An antibody Fv against a HicB family protein

The starting design is an antibody Fv whose loops lie across the strands and an adjoining helix of its target, a predicted nuclease of the RNase H fold (HicB family) from Bacillota. All structures and outcomes here are computed rather than measured, so real binding may differ.

Target, possibly one domain of the protein: MKNTMEYRGYIGSVEFSETDGVFFGQVQGIRSLISYEGENAKELIDGFHNAVDEYYDQCVTHGTKPEVAYKGSLNIRLGGDLHRRAAVYAISHQQSLNSFIEDAVKEKLALVNA

Starting design: VH: QVQLVQSGAEVRKPGASVKVSCKASGDDFKHFFVSWVRQAPGQGLEWMGGIHLKQGRPNYAQAFQGRVTITANESTSTAYMELSSLRSEDTAIYYCARARVRAYSFIYWGAGTLVTVSS VL: DIQMTQSPSTLSASIGDRVTITCRASEGFIRYLAWYQQKPGKAPKLLIYKKGSVQSGAPSRFSGSGSGTDFTLTISSLQPDDFATYYCQQNSFNSWTFGGGTKLEIK

The two are predicted to dock like this:
């Protein structure tokens, strides 16, 4: 069960801050920090929608294009041993490391029924 | 409570690089936005950039784009700022700061790291 | 990046005075605005966030107001502990920018 919201093509997280006594979150998969908070579920949803709307309005004002999440390119850090084993396996099977990792992600997503 | 411990003072020559660290203790570091703010002697505060530890890539102020690199290690609750191609104007106190979730305003500050650039 | 113009740069006042410090943004789309107090040799201290919300532990004599491009910090009755430098700071989705500061000095 994921704690996420979706609005205008963005996925927003749902988290709780005991220190601040609020629910909060941020948009996933982009460089911009689109954050929001609310004291209950309705306020949090409204906060998320408003934050995304404000982000779009700022982009229009600045003449910039809103960022698109999850473009299929990412940086990851693997432990040295894991990195080596994955690379060696991929080479020995005439497969790129990217292709090997993509296959592994596909398999994992299928396993968790996503 | 939350403490931000910065690495010690540094002296560098023009053209060199410097890397300052900021280690958080106490609370869960991974949910916060960490920023670097500098202050030259007698001058105001200047935001350099920041990073959200868990989800984000760094964001850089326009003036520092290309010279600053901000990274973090979630497992050690440590953020790093590296400034390259140093000039005498880069002599300043470099603060790290953590935003809390409400409006991402900077409530927790390190004590600062003095970086002196001199020939 | 959004530029923040803070005025005045230096302000002289007496204990008990009401003082107002202003910040103006170069653009009309400011998401959040904060105010910080800084004393010599110390890191800044957050006073106001979300344009007018007083940070826990900050004295109630501090208030923030404003909208659009114009924002103010008001100290209703100046106390000895309030002589310091004050900074405004906007934050938006990709940018955090400080004003130039206002040094509040005893008259």
């Amino acid at each position: 069960m994921k704690n996420t919201m979706e609005y205008r093509g963005y996925i927003g997280s749902v988290e709780f801050s005991e220190t601040d006594g609020v629910f909060f979150g941020q948009v996933q998969g982009i460089r911009s920090l689109i954050s929001y908070e609310g004291e209950n579920a309705k306020e949090l949803i409204d906060g998320f929608h408003n934050a995304v709307d404000e982000y779009y309005d700022q982009c229009v004002t600045h003449g910039t294009k809103p960022e698109v999440a999850y473009k299929g390119s990412l940086n990851i850090r693997l432990g040295g041993d894991l990195h080596r084993r994955a690379a060696v396996y991929a080479i020995s099977h005439q497969q790129s490391l990217n292709s090997f990792i993509e296959d592994a992600v596909k398999e994992k997503l299928a396993l968790v029924n996503a | 409570q939350v403490q931000l411990v910065q690495s010690g003072a540094e002296v560098r020559k023009p053209g060199a690089s410097v890397k300052v660290s900021c280690k958080a203790s106490g609370d869960d570091f991974k949910h916060f936005f960490v920023s670097w703010v500098r202050q030259a002697p007698g001058q105001g505060l200047e935001w350099m950039g920041g990073i959200h530890l868990k989800q984000g890539r760094p964001n850089y102020a326009q003036a520092f784009q290309g010279r600053v690199t901000i990274t973090a290690n979630e497992s050690t609750s440590t953020a790093y700022m590296e400034l390259s191609s140093l000039r005498s104007e880069d002599t300043a106190i470099y603060y790290c700061a953590r935003a809390r979730v409400r409006a991402y305003s900077f409530i927790y500050w390190g004590a600062g790291t003095l970086v002196t650039v001199s020939s | 990046d959004i530029q923040m113009t803070q005025s005045p740069s230096t302000l002289s006042a007496s204990i008990g005075d009401r003082v107002t410090i202003t910040c103006r943004a170069s653009e009309g789309f400011i998401r959040y605005l904060a105010w910080y107090q800084q004393k010599p040799g110390k890191a800044p201290k957050l006073l106001i966030y979300k344009k007018g919300s007083v940070q826990s532990g900050a004295p109630s004599r501090f208030s923030g107001s404003g909208s659009g491009t114009d924002f103010t910090l008001t100290i209703s009755s100046l106390q000895p502990d309030d002589f310091a430098t004050y900074y405004c700071q906007q934050n938006s989705f990709n940018s955090w920018t400080f004003g130039g500061g206002t040094k509040l000095e005893i008259k």

Numbering is sequential along each chain. Antibody residues are marked heavy or light, and all others belong to the target. Heavy CDR3 reaches Asp20, Phe24 and Ser35, while the light chain meets the helix from Glu54 to His62. Both chains touch Leu33. Each mutant is made from the template, the best design so far.

1. What does light F93D do in CDR3, where phenylalanine rests against Ile34, Glu54, Tyr55 and Gln58 and shares a backbone hydrogen bond with Leu33? It brings a large predicted loss. The mutant cannot be placed reliably, probably because aspartate removes a broad nonpolar surface and puts negative charge near Glu54.

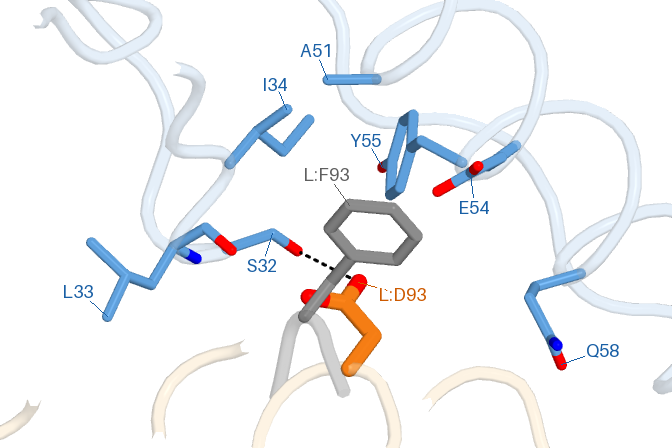
Light F93D beside Ile34, Glu54, Tyr55 and Gln58, with the old side chain gray, the new one orange and target residues blue. These views use one predicted model apiece and draw its polar contacts as dashes; the text counts only contacts that most of the models share.

2. How do the CDR3 mutations heavy Y104R and light W96F fare, given that both original rings touch Leu33 and the tyrosine also meets Ser35? The calculation disfavors them. Arginine keeps only the Leu33 contact, and phenylalanine hardly reaches that leucine. Poorer aromatic cover may be the cause, though either mutation could be responsible.

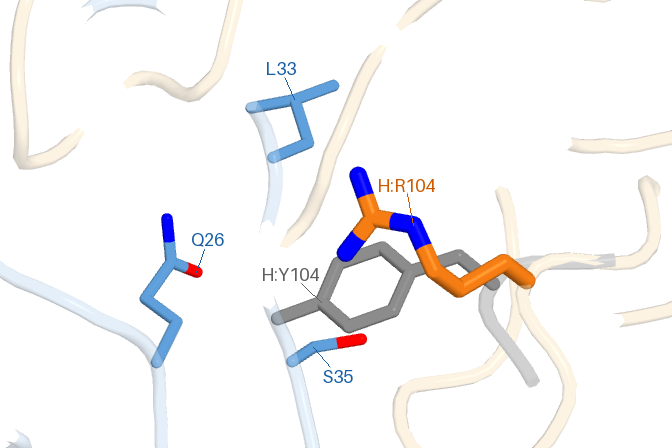
Heavy Y104R with Gln26, Leu33 and Ser35.

3. What follows from heavy F33V with light R31N, replacing a CDR1 ring on Leu33 and a CDR1 arginine that bonds to the Ser35 backbone and pairs with Glu54? The predicted loss is large. No dependable pose emerges, but both replacements may be too short to keep those contacts, and asparagine cannot form a salt bridge.

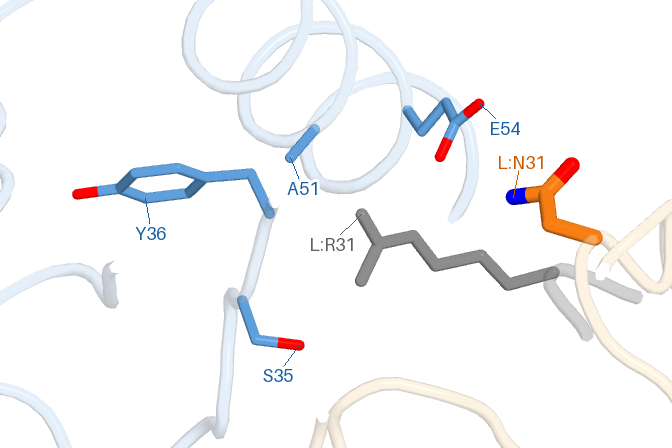
Light R31N, laid onto the template's pose, near Ser35 and Glu54.

4. What if heavy N59P replaces a CDR2 asparagine bonded to the backbone of target Arg31, while light F93W enlarges the ring against the helix? This mutant is disfavored, and its placement is uncertain. Proline cannot donate that hydrogen bond and tryptophan may crowd the site, but their effects cannot be separated.

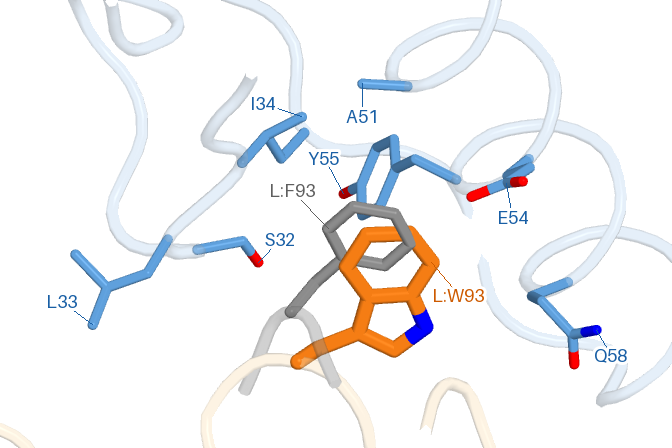
Light F93W among Ile34, Glu54, Tyr55 and Gln58.

5. How does heavy N59G combine with light R31L, changing the same asparagine and the arginine that holds Ser35 and Glu54? The calculation strongly disfavors the pair and settles on no clear pose. Both mutants lacking light Arg31 fare badly, which suggests that its charge and reach matter, although each carries a second mutation.

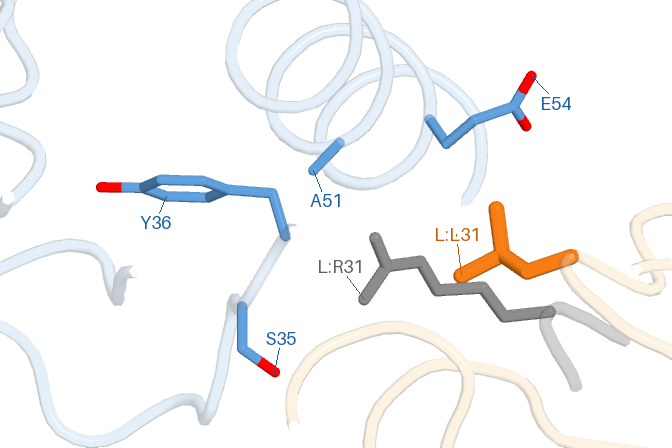
Light R31L beside Ser35, Ala51 and Glu54.

6. What comes of heavy V101N and light E27N, where the CDR3 valine touches Asp20 and Phe24 and the CDR1 glutamate hydrogen bonds to His62? A loss is predicted. Without a trustworthy pose the reason is tentative: asparagine may be too polar beside Phe24, or too short to reach His62.

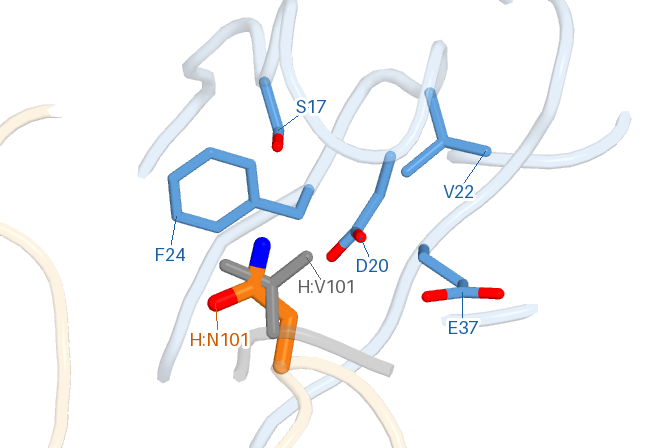
Heavy V101N near Asp20, Val22 and Phe24.

7. What about the CDR1 mutations heavy H31L and light Y32R, replacing a histidine bonded to Glu15 and a tyrosine that grazes Glu37? They give a predicted gain, and both enter the template. The arginine pairs with Glu37 and hydrogen bonds to the side chain and backbone of Ser35, while the leucine finds no steady partner. Heavy Arg100 loses its salt bridge to Asp20. The new arginine's bonds plausibly explain the gain, but neither mutation is tested alone.

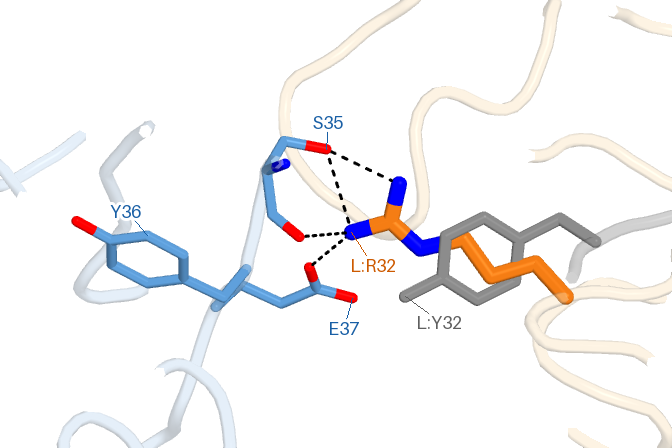
Light Y32R with Ser35, Tyr36 and Glu37.

8. What happens when heavy R102G removes a CDR3 side chain that touches Val22, bonds to the Asp20 backbone and pairs with Glu39? The calculation favors it, and this mutant becomes the template. The glycine backbone hydrogen bonds to Ser35, heavy Arg98 pairs with Asp20, and heavy Arg100 takes over from light Arg32 at Glu37. Light Phe93 loses its backbone bond to Leu33. Small and flexible, glycine probably lets the loop settle against the strand.

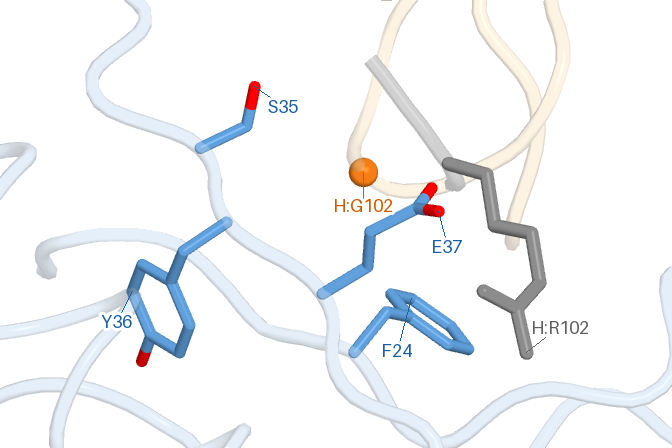
Heavy R102G near Phe24, Ser35 and Glu37, with the earlier binder laid onto the mutant's pose.

9. How do heavy Q55K and light F93L fare, changing a CDR2 glutamine that skims Gln26 and Leu33 along with the ring on the helix? The result is a predicted loss. Lysine rests on Leu33, which light Trp96 no longer touches. The new leucine keeps Ile34, Tyr55 and Gln58 but misses Glu54, so it may fill the site less well.

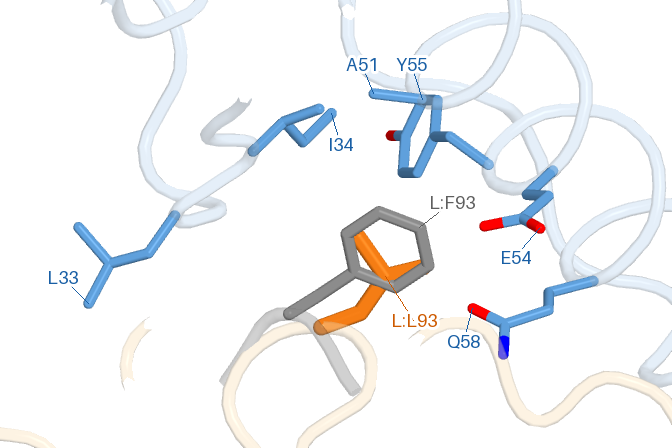
Light F93L among Ile34, Glu54, Tyr55 and Gln58.

10. And what does heavy Q55K do alone, at that loose contact with Gln26 and Leu33? The prediction is essentially unchanged, and the template stays. Lysine lies against Gln26 and bonds to the Val27 backbone without evident benefit. This points to light F93L as the likely source of the previous loss.

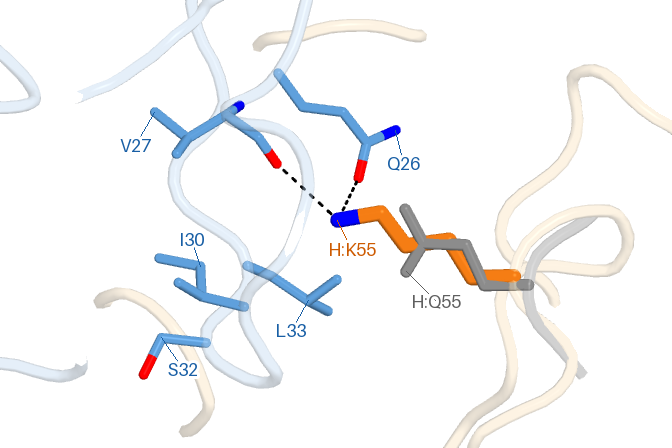
Heavy Q55K beside Gln26, Val27 and Leu33.

11. What is the effect of heavy R57I, where the CDR2 arginine lies against the like-charged target Arg31? The calculation is indifferent, and the mutation is not kept. Isoleucine scarcely reaches target Arg31, so relief from repulsion may be offset by lost packing.

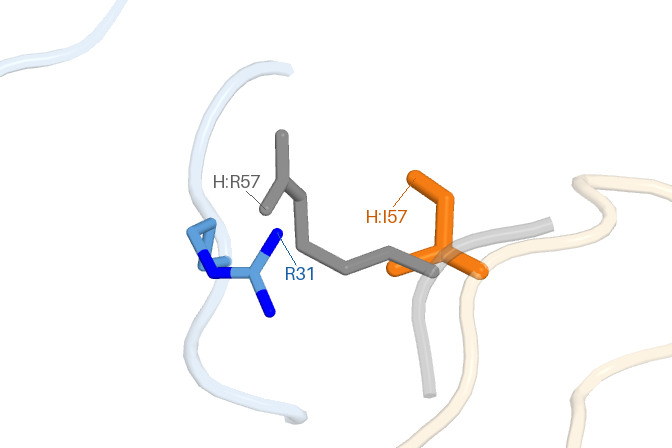
Heavy R57I beside target Arg31.

12. What if heavy R57I, again opposite target Arg31, is joined by light S92F, at a CDR3 serine that only brushes Gln58? Together they are disfavored. Phenylalanine gains contact with Gln58, but light Arg31 loses Ala51 and the Ser35 backbone, and light Trp96 leaves Leu33. Since heavy R57I alone is neutral, the added ring probably displaces its neighbors.

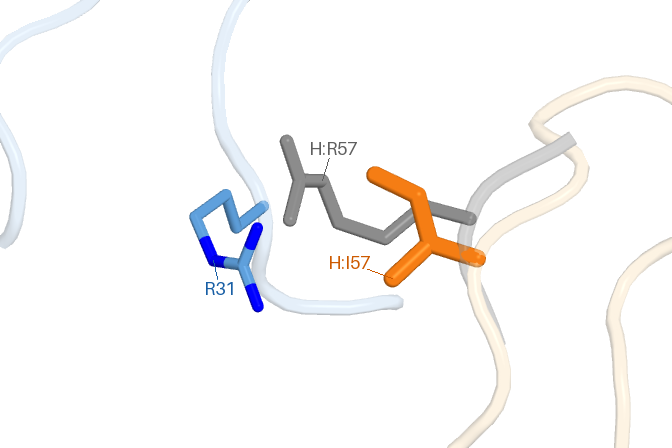
Heavy R57I in the double mutant, with target Arg31.

13. How does heavy V101A fare, trimming a valine that touches Ser17, Asp20 and Phe24 and bonds to Asp20 through its backbone? It comes out about level and is not adopted. Alanine keeps the backbone bond and the contacts with Asp20 and Phe24, suggesting that a small nonpolar side chain suffices.

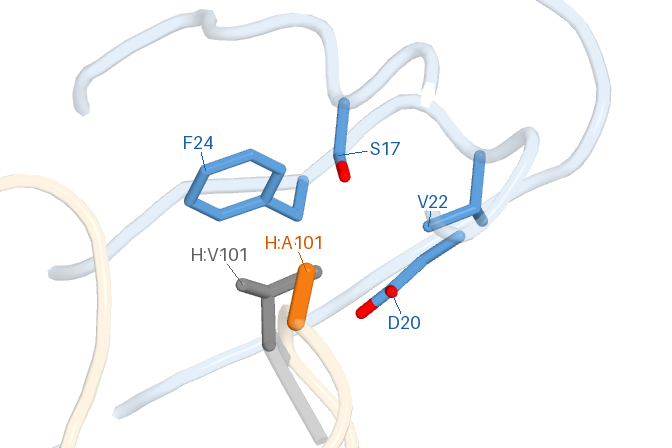
Heavy V101A with Ser17, Asp20 and Phe24.

14. What follows from heavy R98H and light F29R, replacing a CDR3 arginine paired with Asp20 and a CDR1 ring on Glu54? A large loss is predicted. Histidine makes no lasting contact, the new arginine pairs with Asp57, and heavy Ala103 loses its backbone bond to Glu37. The new salt bridge apparently cannot repay what the two mutations give up.

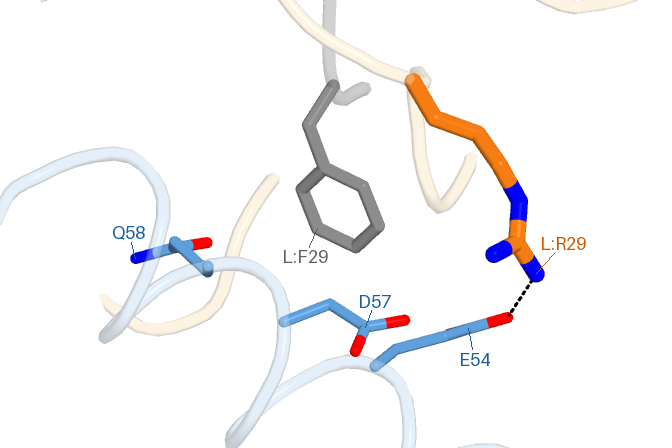
Light F29R near Glu54, Asp57 and Gln58.

15. What does light Y49T do to a framework position whose tyrosine has only a glancing contact with Glu37? It is disfavored by the calculation. Threonine has no steady target contact, and light Lys50 loses both its packing and its salt bridge with Glu37. The ring may serve to position that lysine.

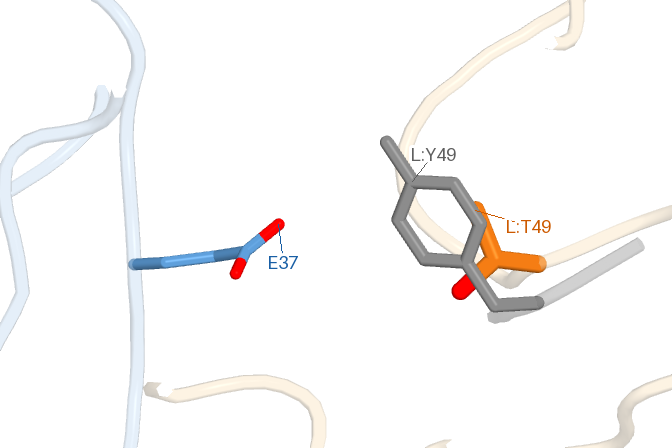
Light Y49T beside Glu37.

16. How does heavy V101A combine with heavy A103S, at the valine beside Asp20 and Phe24 and the CDR3 alanine whose backbone bonds to Glu37? Neither gain nor loss is evident, so the template stands. Both positions keep their backbone hydrogen bonds, which may explain why these small side chains are tolerated.

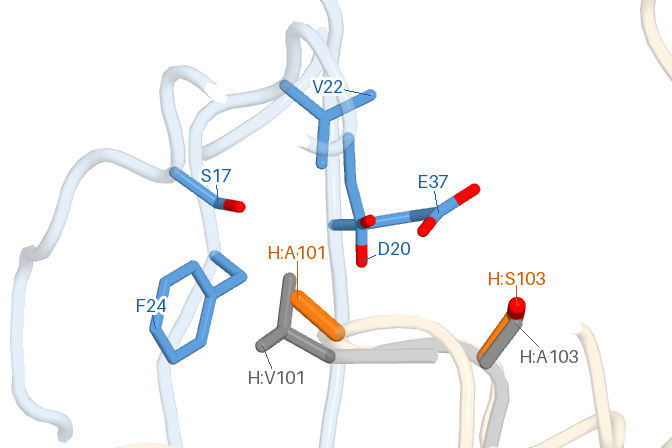
Heavy V101A and heavy A103S with Asp20, Phe24 and Glu37.

17. What comes of heavy G102S with light Y49R, changing the glycine bonded to Ser35 and the tyrosine at the edge of Glu37? The pair is strongly disfavored. Serine keeps the Ser35 bond and both new side chains engage Glu37, but heavy Ala103 loses its bond there and heavy Tyr104 loses Gln26 and Leu33. Crowding around Glu37 may shift the loop, though the contacts do not fully explain so large a loss.

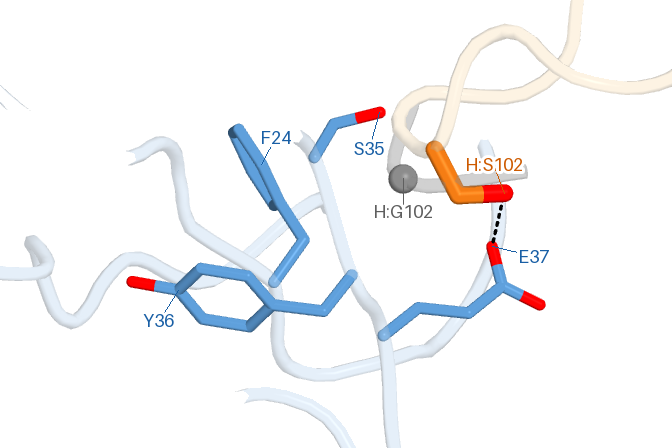
Heavy G102S near Ser35, Tyr36 and Glu37.

The best design carries heavy H31L, heavy R102G and light Y32R. It is a large predicted gain over the start, with moderate confidence in the modelled interface.

Final design: VH: QVQLVQSGAEVRKPGASVKVSCKASGDDFKLFFVSWVRQAPGQGLEWMGGIHLKQGRPNYAQAFQGRVTITANESTSTAYMELSSLRSEDTAIYYCARARVGAYSFIYWGAGTLVTVSS VL: DIQMTQSPSTLSASIGDRVTITCRASEGFIRRLAWYQQKPGKAPKLLIYKKGSVQSGAPSRFSGSGSGTDFTLTISSLQPDDFATYYCQQNSFNSWTFGGGTKLEIK

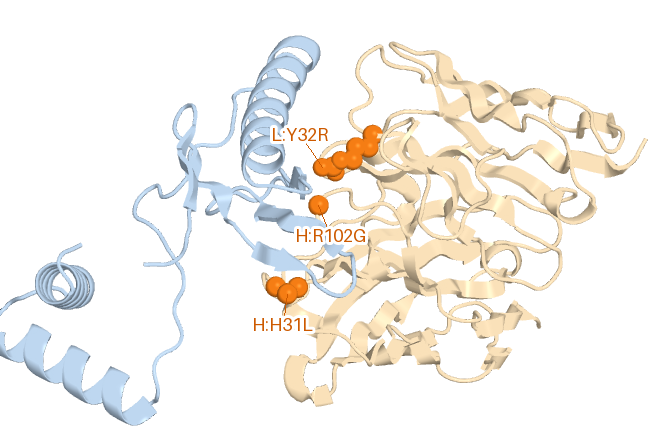
The final complex, with the target pale blue, the binder pale orange and side chains that differ from the start as orange spheres.

Against this target, the predictions favor phenylalanine at light 93, where it meets Ile34 and the helix, and appear to prefer aromatic cover of Leu33 by heavy Phe33, heavy Tyr104 and light Trp96. They also favor well-placed positive side chains: heavy Arg98 at Asp20, heavy Arg100 and light Lys50 at Glu37, light Arg31 at Glu54, and light Arg32 bonding to Ser35. Apart from light Phe93, these preferences rest on paired mutations or modelled contacts alone.

At heavy 101 to 103, the predictions favor small residues whose backbone can bond to Asp20, Ser35 and Glu37: valine or alanine, then glycine, then alanine or serine. Heavy 55 and 57 tolerate the replacements tried. The calculation argues against putting an acid at light 93, adding bulk at light 92 or removing the ring of light Tyr49, and against adding contacts at the expense of those their neighbors already make.